Interviewer: The target is an HMA domain-containing protein from Sulfodiicoccus acidiphilus: MSEFRAELTVTDVTCDRCARRVEEALKSLEGVREVKVELLPSGRALVSLSLTRELGEDLIREALRNASAGTRHNYTILHYTVVG

The starting nanobody is: QVQLVESGGGSVQAGGSLRLSCAASGSIALLPIVAWFRQAPGKGREGVAVIDVRERYADAVKGRFTISQDNAKNTLYLQMNSLKPEDTAMYYCAAADKFGRFTFGTLGSIMDYWGQGTQVTVSS

Co-folded model of the target and the binder:
Amino acid sequence: MSEFRAELTVTDVTCDRCARRVEEALKSLEGVREVKVELLPSGRALVSLSLTRELGEDLIREALRNASAGTRHNYTILHYTVVG
Amino acid sequence: QVQLVESGGGSVQAGGSLRLSCAASGSIALLPIVAWFRQAPGKGREGVAVIDVRERYADAVKGRFTISQDNAKNTLYLQMNSLKPEDTAMYYCAAADKFGRFTFGTLGSIMDYWGQGTQVTVSS
């Protein structure tokens, strides 16, 4: 059984509430098994994904955009990498 | 294209503090790597502090300098505490628009944008 892991650096994720919005938005995507969000001091977050299939960066970007809609934030991917 | 403009330099007595600011013409939040460098007279330019995934510092400034960014103000900062005469240098803001691996020794080679610098002078 294939498992994929991905790692993102996301900007404008500044507090626990932002982290939960990101987690919830990404967990709702088909193929996402687990989401871990680590807040970093400079308004960035390191997001680790366990996936049942590869996800396109565009799908993730749209989910983050929707999660930040109506807030003062704009959750934006700085870097996306599939890790082994 | 991003333009970077430093400010906040000046003269201070040893033991004092200064905060440098770097205003960006584009969105600083979208720059994967942002950094401060310094160059003392007659010496090469050296990396001082960087944000890529995390903040990292040159050994000479650990515990005394803090890099941060305020995305709402589109500004990168360097808080410098416990200043020493050897901190005297021209300080530069820099950024890269793509992620990459580096050491402090190679950090300068991956920067895409540079400010013109702001002078910091620390007198004993």

Where is the site?

Designer: It spans target strand residues T9, T11, E38, L40, G43, R44, L46, T76, L78 and H79, and loop residues D12, P41, S42 and N74. Every structure and outcome here is a computed prediction, not an experimental measurement. Numbering is sequential along each chain, and mutations are always in the nanobody.

Interviewer: What do A29G in CDR1 and D52R in CDR2 do?

Designer: The starting design has no reliable pose, so neither residue has known contacts. The variant scores below it and also fails to settle, leaving no contacts to explain why. The start remains the baseline.

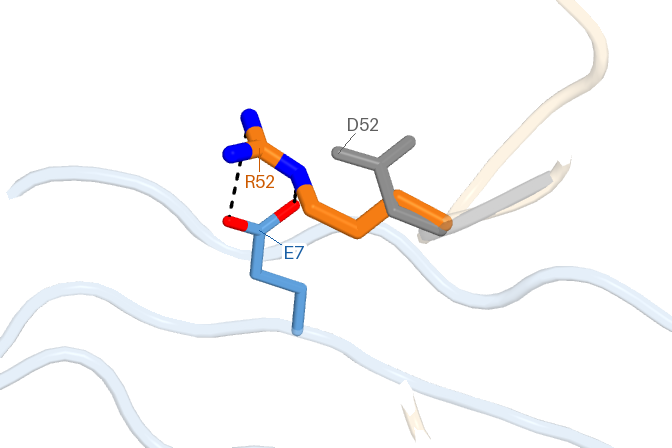
D52R near target E7, with the old side chain gray, the new one orange and target residues blue. Only one of the repeated predictions is pictured each time, with dashes for its possible hydrogen bonds; the text counts only contacts that most of the models share.

Interviewer: And A29Q with F99S, in CDR3?

Designer: Again, there are no contacts to start from. This is a far better predicted binder and becomes the baseline. Q29 makes a backbone hydrogen bond to target T11, and S99 rests against target H79. Serine may fit where phenylalanine is too bulky, though the mutations arrive together.

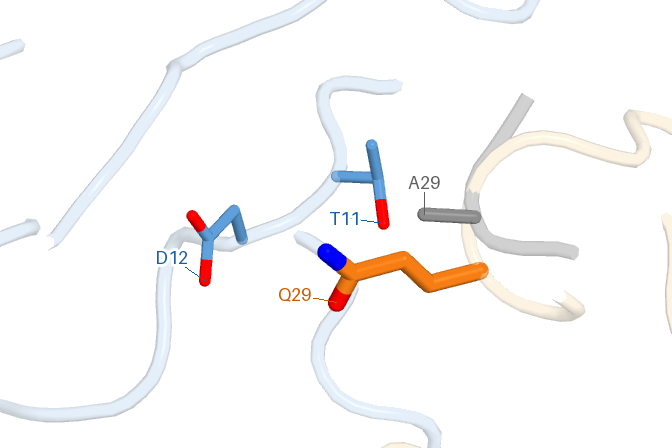
A29Q with target T11 and D12.

Interviewer: What about Q29N and L31T?

Designer: Q29 has that bond to target T11, and L31 a backbone bond to target R44. The variant scores far below the baseline, with no dependable pose. Asparagine and threonine may favor backbone shapes that misalign these bonds.

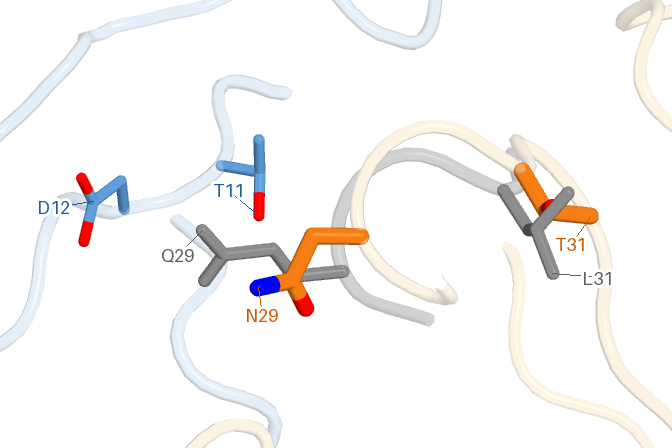
Q29N and L31T with target T11 and D12.

Interviewer: Suppose we combine Q29T, I51E and S99M?

Designer: Q29 and S99 meet target T11 and H79, while I51 grazes target S42 and R44. The result is a much poorer predicted binder that finds no clear position. Burying a charge at 51 or adding bulk at 99 could be responsible.

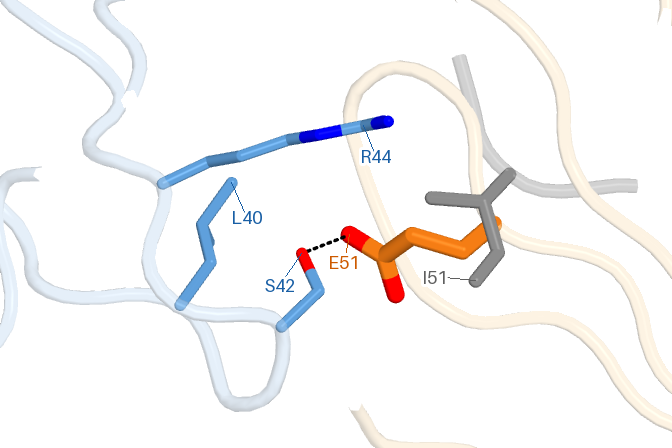
I51E with target L40, S42 and R44.

Interviewer: How do Q29A, R101E and T103P fare?

Designer: Q29 bonds to target T11; the CDR3 residues R101 and T103 have no lasting contact. This scores below the baseline. A29 keeps the bond, so it needs no glutamine, and E101 and P103 make no steady contact either. Binder E55 gains hydrogen bonds to target S42, and S99 gains one to target L78's backbone, while binder N71 loses its bond to S42. Those exchanges don't explain the decline.

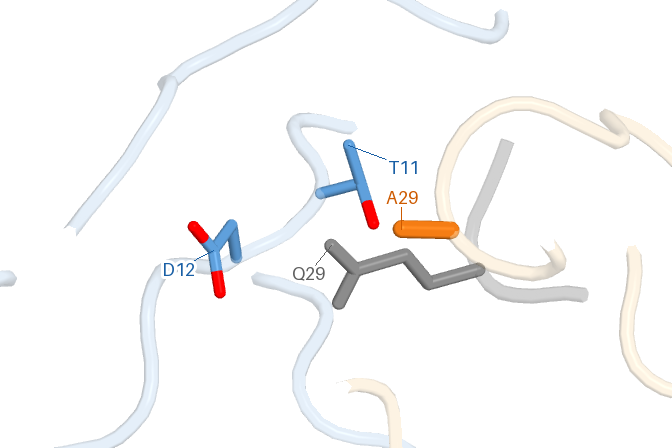
Q29A with target T11 and D12.

Interviewer: And Q29A alongside D97E and S99F?

Designer: D97 has no steady partner, whereas Q29 and S99 contact target T11 and H79. The variant falls far below the baseline and loses its pose. It amounts to the starting design plus D97E. Since A29 can bond to T11, suspicion falls on phenylalanine at 99, though D97E may contribute.

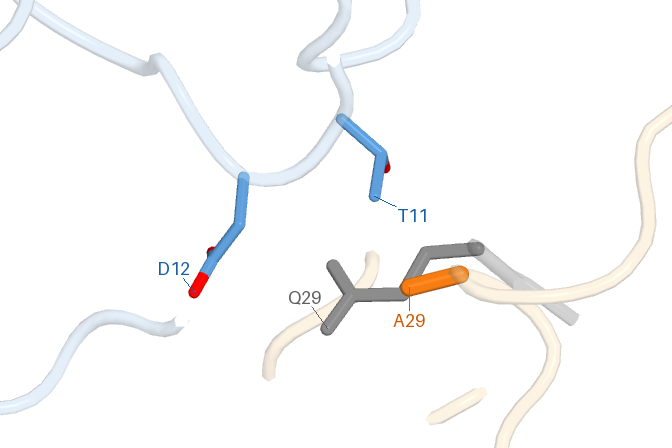
Q29A with target T11 and D12.

Interviewer: What happens with Q29A, L30F and L31I?

Designer: L30 lies against target T76, between the backbone bonds from 29 and 31. This is a better predicted binder and the new baseline. Both bonds persist, F30 spreads across target T11, D12, N74 and T76, and S99 gains a hydrogen bond to target H79. The broad ring plausibly covers this polar patch better than leucine, but its effect isn't isolated.

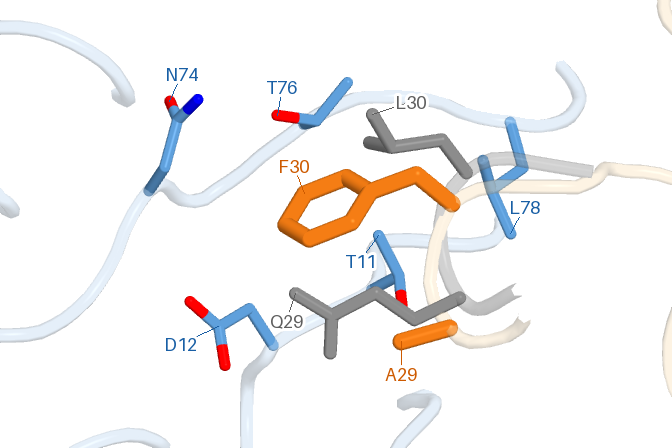
L30F and Q29A with target T11, D12, N74, T76 and L78.

Interviewer: What of F30I with R54N?

Designer: F30 covers that patch, and R54 in CDR2 forms a salt bridge with target E38. The pair scores far below the baseline, without a trustworthy pose. Isoleucine offers less surface and asparagine no charge; either loss might matter.

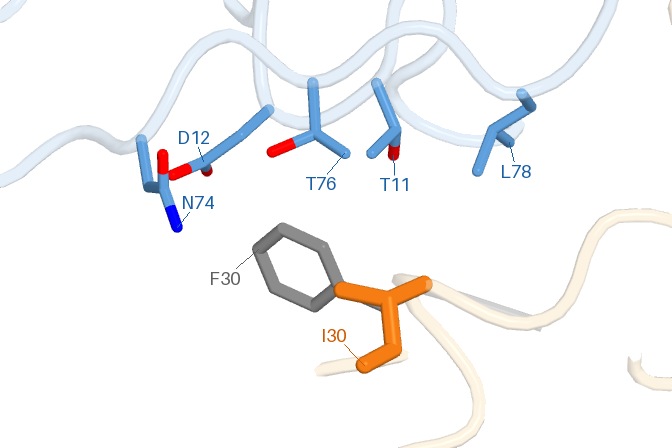
F30I with target T11, D12, N74, T76 and L78.

Interviewer: And F30T with R54Q?

Designer: These replace the same ring and salt bridge. Again we get a far poorer predicted binder with no settled placement. Glutamine is longer than asparagine but still neutral, and threonine probably covers little of the patch.

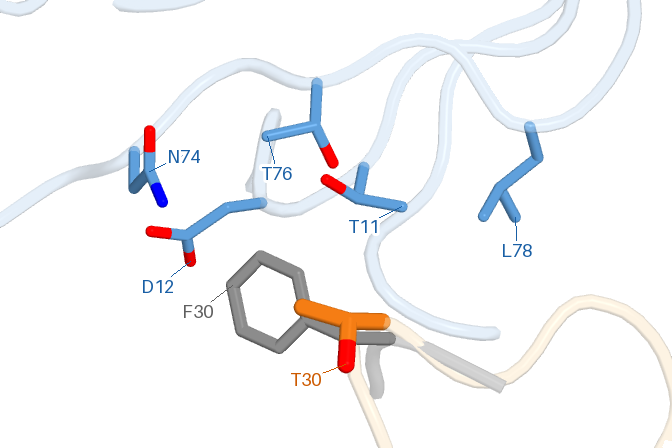
F30T with target T11, D12, N74, T76 and L78.

Interviewer: How about I51L and D52G?

Designer: I51 brushes target S42 and R44, and D52 has backbone bonds to target R44 and H79. The variant lands far below the baseline, its pose uncertain. Glycine may loosen the backbone behind those bonds, although I51L could also disturb the loop.

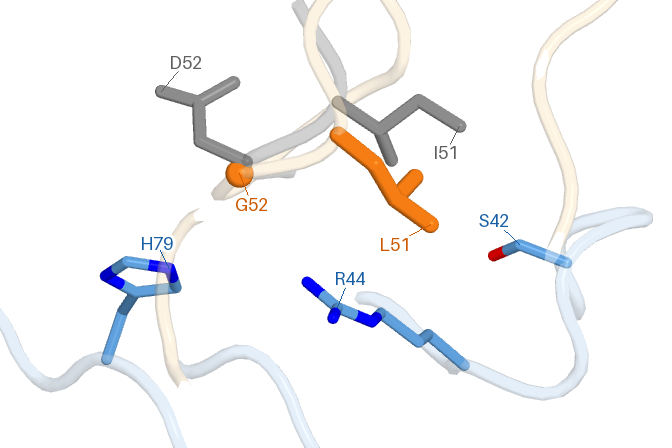
D52G and I51L with target S42, R44 and H79.

Interviewer: What comes of F30N, I31E and S99N?

Designer: F30 covers its patch, I31 bonds to target R44, and S99 both touches and hydrogen-bonds to target H79. This is a much poorer predicted binder, with no convincing pose. Stripping hydrophobic side chains from CDR1 may be costly, and asparagine may crowd H79.

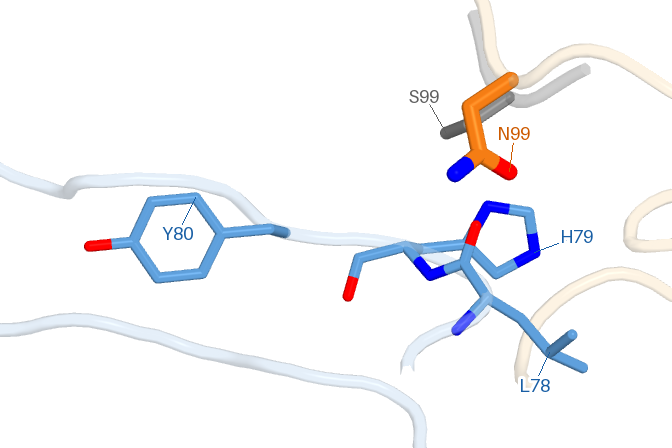
S99N with target L78, H79 and Y80.

Interviewer: Take F30L, V53L and E55I together.

Designer: Beyond F30's packing, V53 lightly touches target T9, L40, R44, L46 and H79, and E55 skims target P41. The variant scores far below the baseline and doesn't dock reliably. Leucine at 30 supports a pose in earlier designs, so the CDR2 mutations probably contribute, perhaps through crowding at 53.

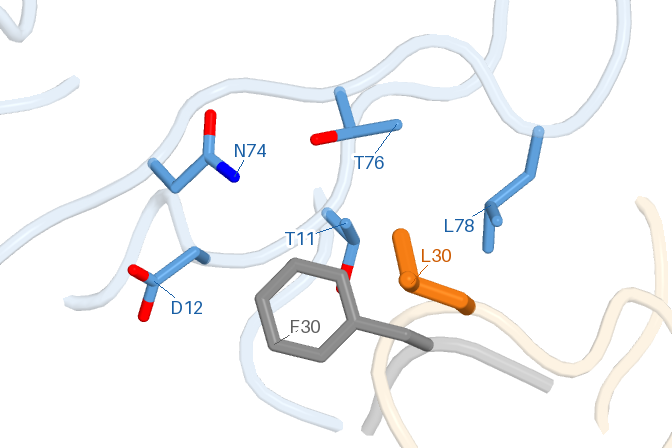
F30L with target T11, D12, N74, T76 and L78.

Interviewer: And F30Q with I51W?

Designer: F30 packs broadly, while I51 only edges target S42 and R44. The outcome is a far poorer predicted binder, lacking a defined pose. Glutamine gives up the ring, and tryptophan may be too large for the base of CDR2.

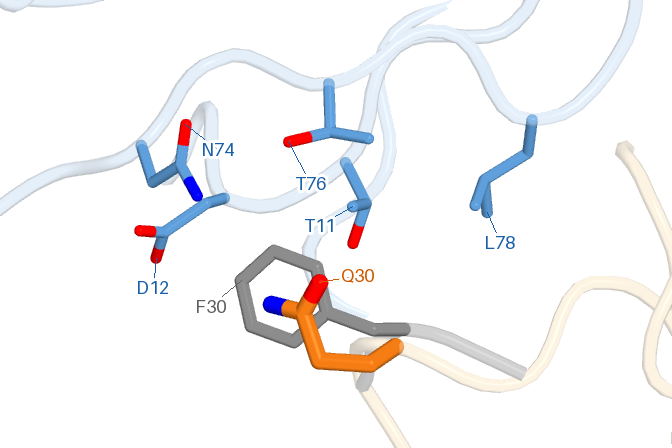
F30Q with target T11, D12, N74, T76 and L78.

Interviewer: What does I31E do when paired with R54N?

Designer: I31 bonds to target R44, and R54 pairs with target E38. Even with F30 intact, this scores far below the baseline and has no firm pose. Losing the salt bridge or putting a charge at a hydrophobic position could each explain it.

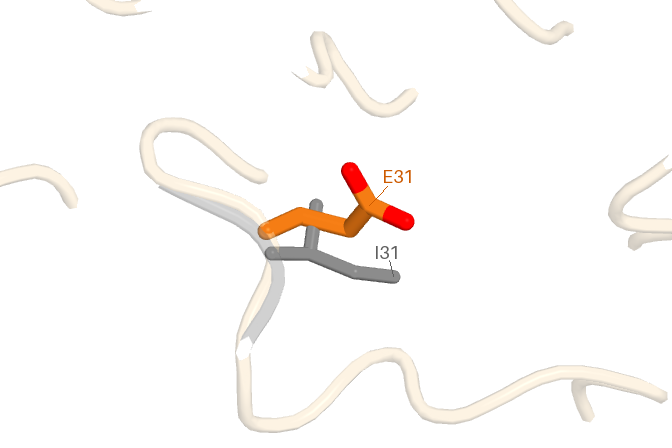
I31E, with no target residue near enough to draw.

Interviewer: How do A29F and I31L compare?

Designer: The old residues make backbone bonds to target T11 and R44, respectively. The variant is a far poorer predicted binder. Both bonds survive and F29 adds packing on target T11 and D12, but S99 loses its hydrogen bond to target H79. Leucine at 31 is compatible with earlier poses, so the new ring is the likelier cause, perhaps by shifting the binder.

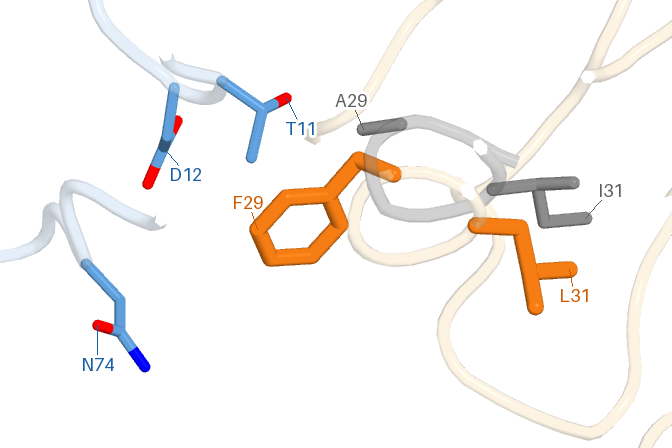
A29F and I31L with target T11, D12 and N74.

Interviewer: What about P32T with D52E?

Designer: Both old residues have backbone bonds to target R44 and H79, and P32 also leans on target L78. This scores far below the baseline, and no clear pose emerges. Proline's rigidity and aspartate's short side chain may each help align those bonds.

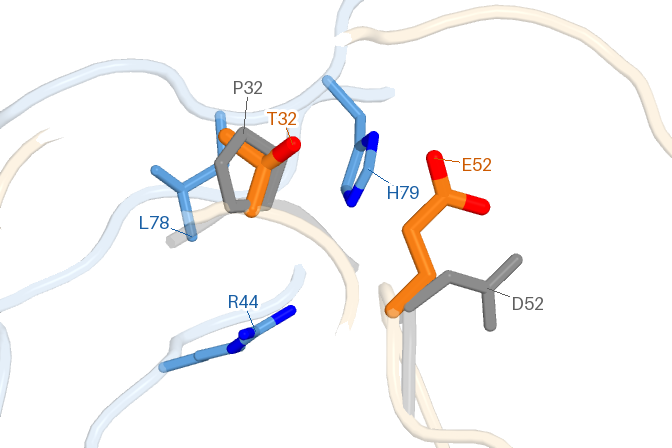
P32T and D52E with target R44, L78 and H79.

Interviewer: And I31L with G100R?

Designer: I31 bonds to target R44, while G100 in CDR3 has no steady contact. The variant scores above the baseline and replaces it. L31 keeps the backbone bond and R100 finds no lasting partner, so the contacts leave the gain unexplained.

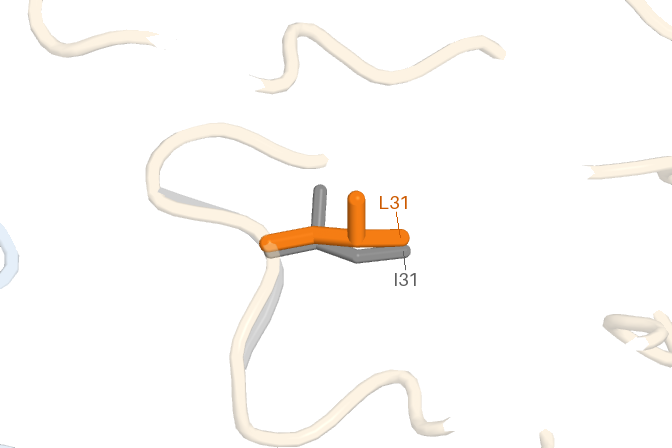
I31L, with no target residue close enough to show.

Interviewer: Which design is best overall?

Designer: That one, a far better predicted binder than the start, with a confidently modelled interface. Its net mutations are L30F, F99S and G100R: QVQLVESGGGSVQAGGSLRLSCAASGSIAFLPIVAWFRQAPGKGREGVAVIDVRERYADAVKGRFTISQDNAKNTLYLQMNSLKPEDTAMYYCAAADKSRRFTFGTLGSIMDYWGQGTQVTVSS

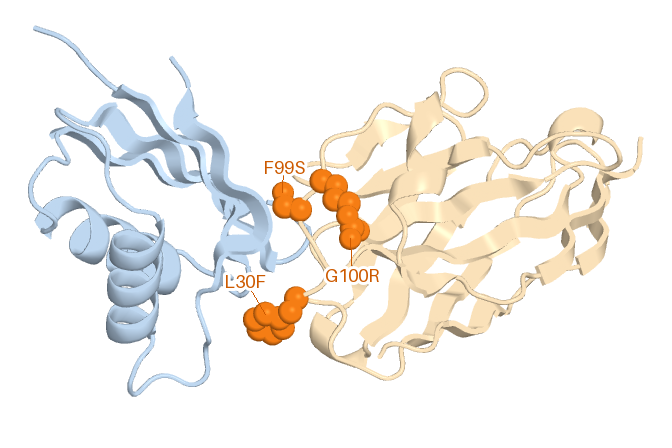
The final complex, target pale blue and binder pale orange, with side chains differing from the start as orange spheres.

Interviewer: So what does this target want from a binder?

Designer: The predictions favor a CDR1 shaped for backbone bonds to target T11, R44 and H79. That means alanine or glutamine at 29, leucine or isoleucine at 31, and proline at 32, against target L78. Phenylalanine at 30 covers target T11, D12, N74 and T76. Target H79 is a hub, meeting binder I33, D52's backbone and a small hydroxyl-bearing serine at 99. A positive R54 complements target E38, and framework Q69 and N71 meet target S42.

They disfavor bulk at 29 or 99, smaller or polar replacements at 30, polar residues at 31, neutralizing 54, and altering 32 or 51 to 53. Because every variant combines mutations, these preferences remain inferences.